# A nanobody against a ppGpp hydrolase

The surface this nanobody covers is a patchwork of helices, loops and a short strand, rich in acidic side chains, with a few arginines and a pair of tyrosines. It belongs to guanosine-3',5'-bis(diphosphate) 3'-pyrophosphohydrolase from Undibacterium. All structures here are computer models, and every effect on binding is predicted from them rather than measured.

Target sequence: MSTLEKALATASQAHAGRIGEDGEAEVLHPIRVMLRLSDDEERQTALLHDTIEDGGMTAIELRAAGFSERIIEAVETLTGRPNETYDDYIRRVLLVPLAARVKRADVEEHASVVAQMPVNAEQQERMGNYERARIALSQA

Starting nanobody: QVQLVESGGGLVQAGGSLRLSCAASGSIIKNANMGWYRQAPGKQRELVAAIKWHGGIKYADSVKGRFTLSRDNAKNTVYLQMNSLKPEDTAVYYCNVKAGANYWGQGTQVTVSS

A model of the two together, with the target as the first chain:
């Protein structure tokens, strides 16, 4: 059905022309998250995990591209919602095992990037969020 | 309902600087994604810079190193510091707040003369 190559192409298009917080192409983040995983379904989900939040895509468009309902459900779960604290977001992500496994890798990648950034109150708060998430997600 | 008030646009010579601000008021949802888009005549609206609800910042490749986005959560305000401006930065700049729905400002003109 869907392939890793299809997910990579989709992510590349969705993230094109943008630079992430580490100064590198935005698409490198989902690629690095994917590389922390070995399962094919997890890897496709990791490549796609920000396509709705950052890439301007919808679940309908992901379905039209041929991705499975399991992958689409996980991507939707990984997408933030209004009025949701980070801790509540993680609790919701934990309810979907595929999403939880991808989020664990995502948190590790984000933490490694933020650790190299200048220290300020916002970055300290982010590191706290990631530490709590890492603990919660390790039980999944 | 969300109201966005943009300020800081204008005419500037190439190499100059401008600082845009966007204050959000009304029924503001905390932890919103906020940022700036721009649209030049005959072009599609494109992302310039955005800050995500959990803190990550994104920039268009074309503005990397020249523009800096910041946010004051207490004032529900996002700022775009634009340095080393080029004629190709000429556009209408729109504030965007995404909090379930997308909210857009009226736009502020930035014109960079050579």
């Amino acid at each position: 059905m869907s392939t890793l190559e299809k997910a990579l192409a989709t992510a590349s298009q969705a993230h094109a022309g943008r630079i992430g917080e580490d100064g590198e192409a935005e698409v490198l983040h989902p690629i690095r998250v994917m590389l922390r995983l070995s399962d094919d379904e997890e890897r496709q989900t990791a490549l796609l995990h920000d396509t709705i939040e950052d890439g301007g895509m919808t679940a309908i468009e992901l379905r039209a591209a041929g991705f499975s309902e399991r992958i689409i459900e996980a991507v939707e779960t990984l997408t933030g919602r209004p009025n949701e604290t980070y801790d509540d977001y993680i609790r919701r992500v934990l309810l979907v095992p595929l999403a939880a496994r991808v989020k664990r890798a995502d948190v590790e990648e984000h933490a490694s990037v933020v650790a190299q950034m200048p220290v300020n109150a916002e970055q300290q708060e982010r590191m706290g969020n990631y530490e709590r998430a890492r603990i919660a997600l390790s039980q999944a | 309902q969300v109201q966005l008030v943009e300020s800081g646009g204008g005419l500037v010579q190439a190499g100059g600087s401008l600082r845009l601000s966007c204050a959000a008021s009304g029924s503001i949802i905390k932890n919103a994604n906020m940022g700036w888009y721009r649209q030049a005549p005959g072009k599609q609206r494109e992302l310039v810079a955005a800050i995500k609800w959990h803190g990550g910042i994104k920039y268009a490749d074309s503005v990397k190193g020249r523009f800096t986005l910041s946010r004051d959560n207490a004032k529900n305000t996002v700022y775009l510091q634009m340095n080393s401006l080029k004629p190709e930065d000429t556009a209408v700049y729109y504030c965007n707040v995404k909090a379930g729905a997308n909210y857009w400002g009226q736009g502020t003109q930035v014109t960079v003369s050579s």

Residues are numbered sequentially along each chain, without an antibody numbering scheme. Each step makes substitutions in the parent sequence, the best nanobody so far.

## Step 1

What is the effect of aspartate in place of Tyr59 and asparagine in place of Gly100?

The pair is predicted to destabilize the complex, and no reliable pose emerges. In the parent, Tyr59 in CDR2 makes a backbone hydrogen bond with target Ile19, while Gly100 in CDR3 grazes target Pro82. An added negative charge may suit this acidic surface poorly, but the two effects cannot be separated.

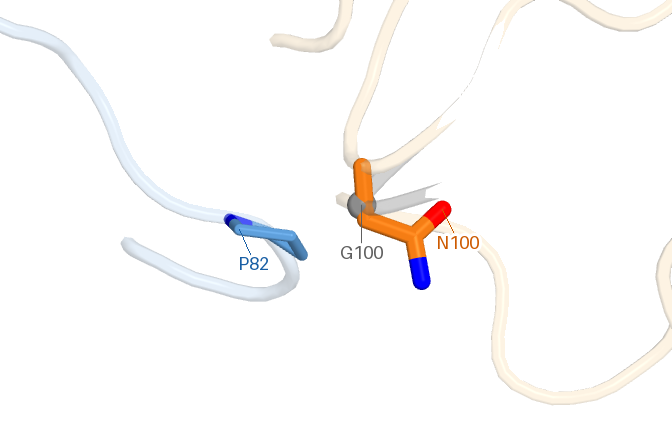
Asparagine in place of Gly100 near target Pro82, with the old residue gray, the new one orange and the target's residues blue. Dashes in these pictures mark polar contacts in a single prediction; the text follows the consensus of the predictions, so the two can differ.

## Step 2

How does leucine in place of Trp53 fare?

It is predicted to destabilize the complex. The CDR2 tryptophan hydrogen-bonds to target Glu53 and rests against target Gly80, Tyr86 and Tyr89. Leucine is smaller and has no side-chain donor, which may explain why the variant finds no dependable placement.

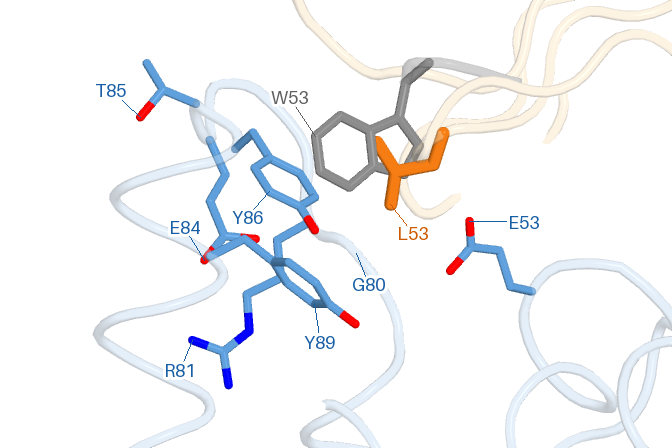
Leucine in place of Trp53, with target Glu53, Gly80, Tyr86 and Tyr89.

## Step 3

What follows from tyrosine in place of Gly55 and aspartate in place of Tyr59?

The complex is predicted to be destabilized, its pose uncertain. Gly55 in CDR2 lies just within reach of target Glu122 and Arg126, where a ring might crowd the loop. Asp59, shared with step 1, is also suspect, though neither substitution is isolated.

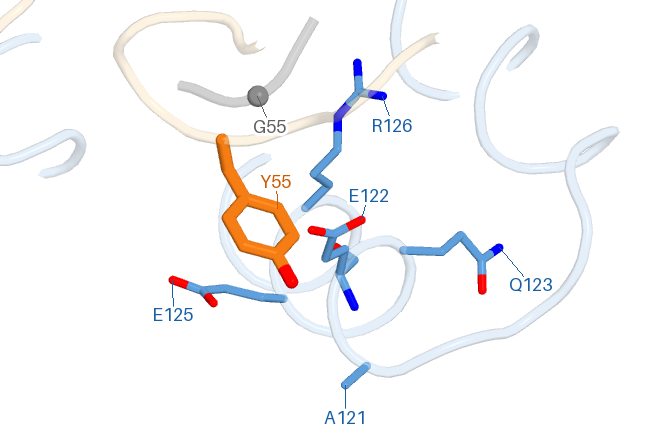
Tyrosine in place of Gly55, near target Glu122, Glu125 and Arg126.

## Step 4

Does serine in place of Gly56 matter?

Predicted stability is about the same, and the parent is kept. Both residues only brush target Glu21 and Arg126, so this CDR2 position appears to have room for a small polar group.

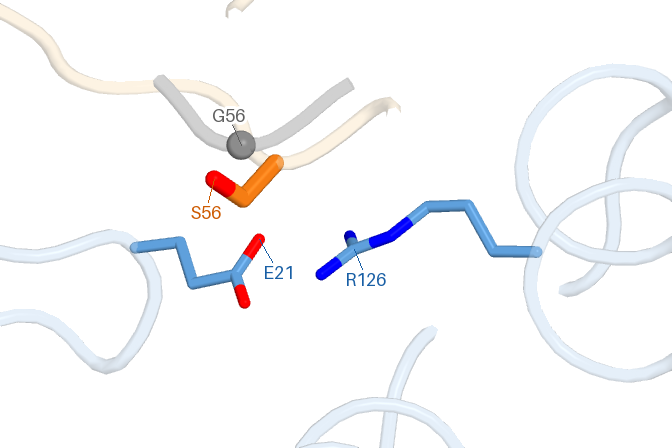
Serine in place of Gly56, with target Glu21 and Arg126.

## Step 5

What happens with leucine in place of Trp53 and tyrosine in place of His54?

Together they are predicted to stabilize the complex and become part of the parent sequence. Leu53 gives up the tryptophan's hydrogen bond and settles against target Gly80 and Arg81. Where His54 leaned only on target Tyr86, Tyr54 meets Thr85, Tyr86 and Tyr89 and hydrogen-bonds to the backbone of Glu84.

Leucine alone was unfavorable in step 2, so the tyrosine more than compensates, probably by taking over the aromatic contacts. Whether it needs the leucine is untested.

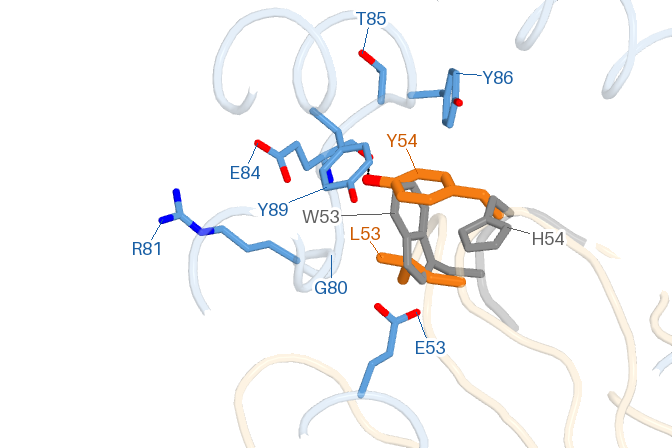
Tyrosine in place of His54 and leucine in place of Trp53, with target Gly80, Arg81, Glu84, Tyr86 and Tyr89.

## Step 6

What comes of arginine in place of Tyr54 and tyrosine in place of Lys58?

Strong destabilization is predicted, with no trustworthy pose. The ring lying against the target's tyrosines is removed. So is Lys58 in CDR2, which forms a salt bridge and a hydrogen bond with target Asp54, albeit near the like charge of target Arg18. Either substitution could be responsible.

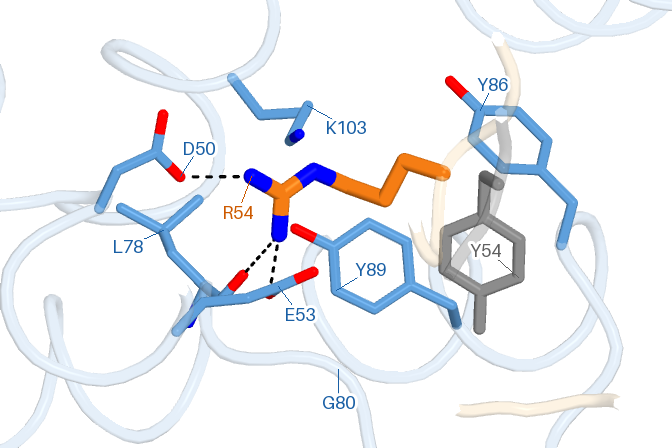
Arginine in place of Tyr54, among target Asp50, Glu53, Tyr86 and Tyr89.

## Step 7

How does the complex respond to phenylalanine in place of Leu53 and valine in place of Tyr54?

It is predicted to be greatly destabilized, and the model cannot place the nanobody with confidence. Valine lacks tyrosine's reach and hydroxyl, and a ring at position 53, beside target Gly80, apparently cannot make up for them.

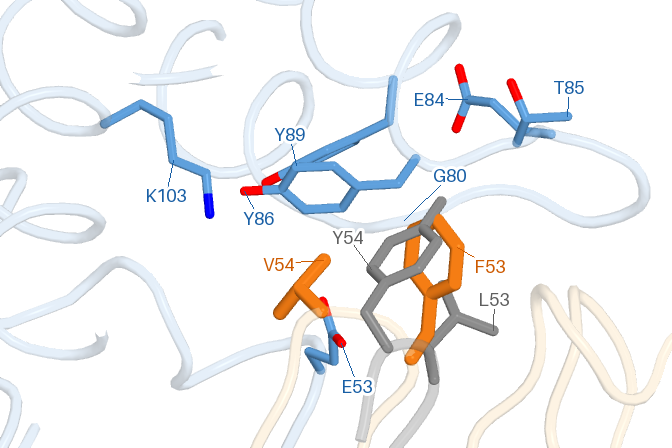
Valine in place of Tyr54 and phenylalanine in place of Leu53, with target Gly80, Glu84, Tyr86 and Tyr89.

## Step 8

What does tyrosine in place of Ile51 do?

This CDR2 substitution is predicted to stabilize the complex and is carried forward. Old and new residues alike make only glancing contact with target Glu122, so direct contacts do not explain the gain. The binder's Lys58 no longer sits close to target Arg18, suggesting that a shift in the loop eases repulsion.

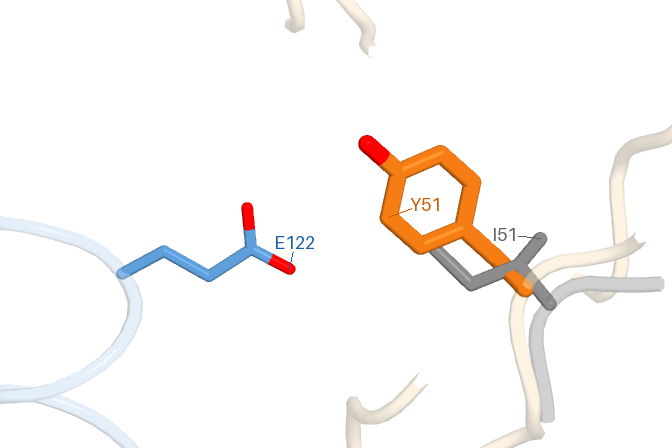
Tyrosine in place of Ile51, near target Glu122.

## Step 9

What results from lysine in place of Tyr51, isoleucine in place of Gly55 and arginine in place of Lys58?

The three are predicted to destabilize the complex severely, leaving its geometry unresolved. Arginine keeps the charge that pairs with target Asp54, but Tyr51 is lost and a branched side chain replaces the glycine near target Arg126. Distortion of CDR2 is one possible cause.

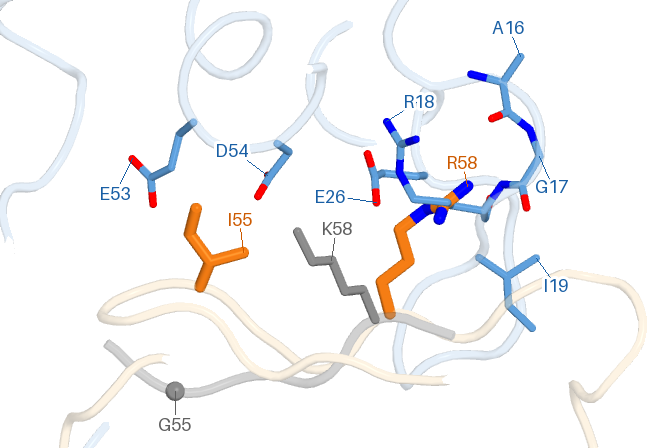
Arginine in place of Lys58 and isoleucine in place of Gly55, laid onto the parent's pose, with target Arg18, Glu26 and Asp54.

## Step 10

What about isoleucine in place of Leu53, leucine in place of Gly56 and glutamine in place of Gly100?

A large destabilization is predicted, without a credible pose. Isoleucine branches nearer the backbone and may fit target Gly80 and Arg81 less well, while Leu56 brings hydrophobic bulk near charged target Glu21 and Arg126. Glutamine's share is unknown.

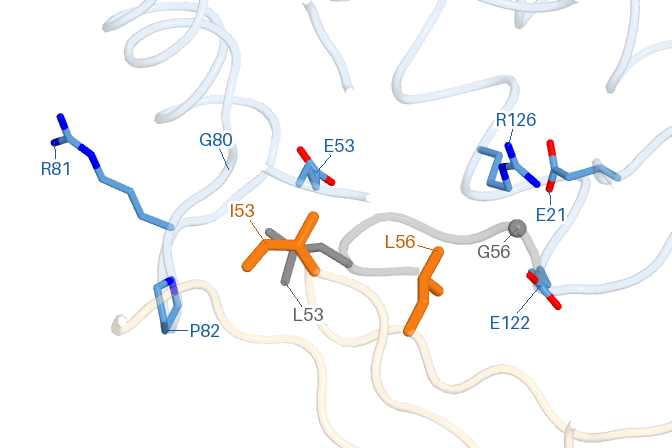
Isoleucine in place of Leu53 and leucine in place of Gly56, with target Glu21, Gly80, Arg81 and Arg126.

## Step 11

What is the outcome of arginine in place of Lys30, glycine in place of Asn31 and leucine in place of Tyr51?

They are predicted to destabilize the complex sharply, and no firm pose is found. The two CDR1 residues have no lasting target contact in the parent, and Tyr51 only skims target Glu122. Contacts offer little explanation, though loop shape may be involved.

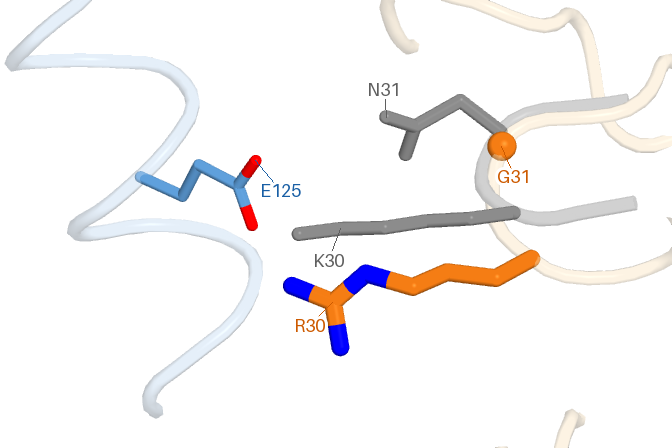
Arginine in place of Lys30 and glycine in place of Asn31, laid onto the parent's pose, with target Glu125.

## Step 12

How does threonine in place of Lys58 affect the complex?

It is predicted to stabilize it, and joins the parent sequence. The salt bridge to target Asp54 gives way to a hydrogen bond with target Glu26. Meanwhile, the binder's Lys52 now packs against target Asp54, and its Tyr54 against target Glu84. A short, neutral side chain may let the loop seat more closely.

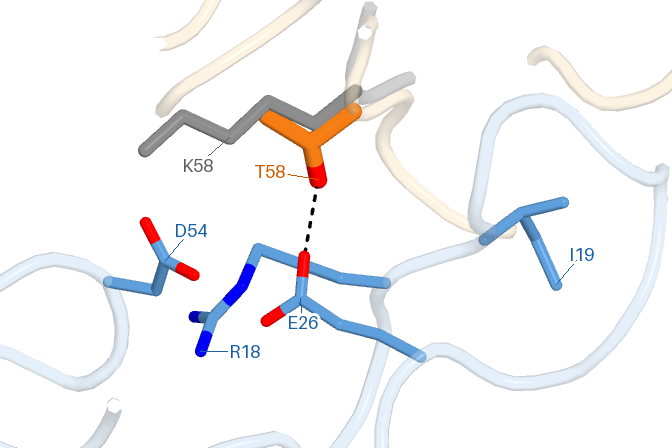
Threonine in place of Lys58, with target Arg18, Ile19, Glu26 and Asp54.

## Step 13

Does arginine in place of Gly100 make a difference?

The complex is predicted to be about as stable as before, so the parent stays. Arginine reaches target Asn83 as well as Pro82, but both contacts are faint, as expected at the rim of an interface.

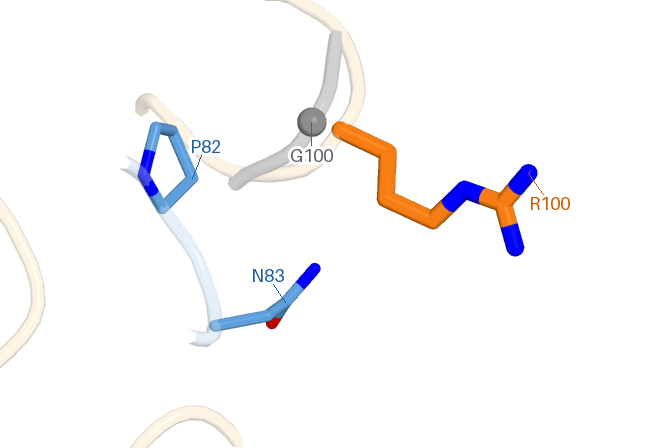
Arginine in place of Gly100, with target Pro82 and Asn83.

## Step 14

What changes with alanine in place of Met34?

Predicted stability hardly moves, and the substitution is not kept. Neither residue at this CDR1 position holds a target contact. The binder's Tyr54 stops packing against target Glu84, at no evident cost.

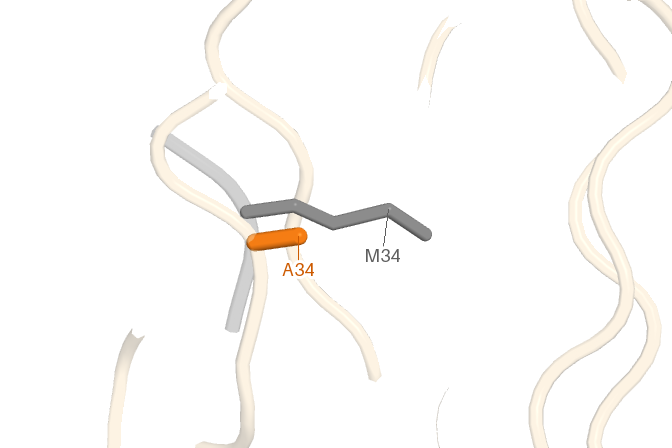
Alanine in place of Met34, with no target residue near enough to show.

## Step 15

What is the combined effect of alanine in place of Met34, serine in place of Gly56 and glutamate in place of Asn102?

The combination is predicted to stabilize the complex, and all three are kept. Position 34 and CDR3 position 102 make no sustained target contact, and Ser56 still just grazes target Glu21 and Arg126. The binder's Ile57 gains a backbone hydrogen bond to target Glu21, while its Tyr54 loses packing against target Glu84.

Ala34 and Ser56 were each neutral alone, the latter in an earlier parent. The gain could therefore come from Glu102 or from the substitutions acting together.

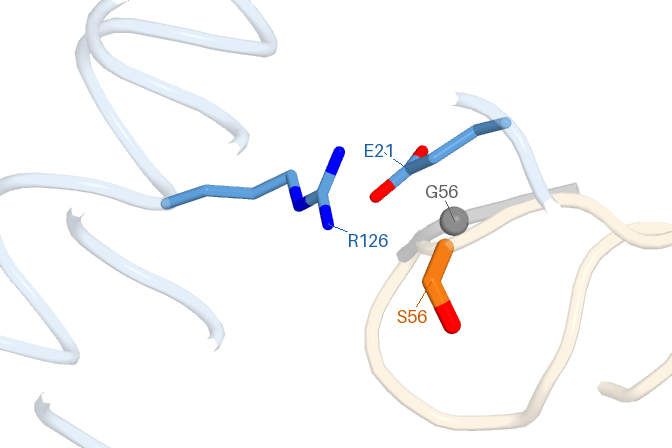
Serine in place of Gly56, beside target Glu21 and Arg126.

## Step 16

What happens with phenylalanine in place of Leu53 and asparagine in place of Tyr54?

These are predicted to destabilize the complex. Phe53 lies against target Gly80, Glu84 and Tyr89 and makes a backbone hydrogen bond to target Glu53. Asn54 leaves the tyrosine's site, hydrogen-bonding instead to target His110 and Arg126. The new bonds seem not to repay the lost aromatic packing.

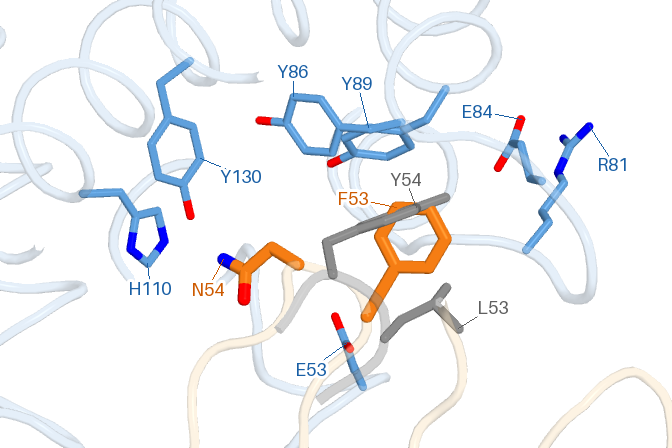
Phenylalanine in place of Leu53 and asparagine in place of Tyr54, with target Glu53, Glu84, Tyr89 and His110.

## What this target wants from a binder

The best design is that of step 15, carrying Ala34, Tyr51, Leu53, Tyr54, Ser56, Thr58 and Glu102. Its interface is modelled with confidence, and its complex is predicted to be far more stable than the starting one.

Final nanobody: QVQLVESGGGLVQAGGSLRLSCAASGSIIKNANAGWYRQAPGKQRELVAAYKLYGSITYADSVKGRFTLSRDNAKNTVYLQMNSLKPEDTAVYYCNVKAGAEYWGQGTQVTVSS

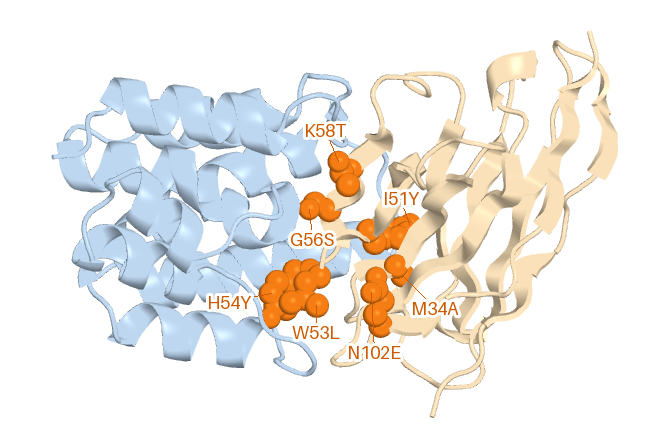
The final complex, with the target pale blue, the nanobody pale orange and the side chains that differ from the start as orange spheres.

CDR2 carries most of the modelled interface. The predictions favor tyrosine at position 54, against target Tyr86 and Tyr89, paired with leucine at 53. They also favor threonine at 58 for target Glu26, and tyrosine at 51, probably for indirect reasons.

Among the binder's unchanged residues, Lys52 bridges target Glu26 and Asp54, while Lys30 and Arg71 pair with target Glu125 and Glu122. The backbones of binder Ile57, Tyr59 and Asp61 bond to target Glu21, Ile19 and Gly17, and framework Leu47 and Lys64 add packing on target Arg18 and Ile19.

The predictions argue against non-aromatic residues at 54, bulk at 55 or 56, aspartate at 59 and giving up Tyr51, although each was tried only alongside other substitutions.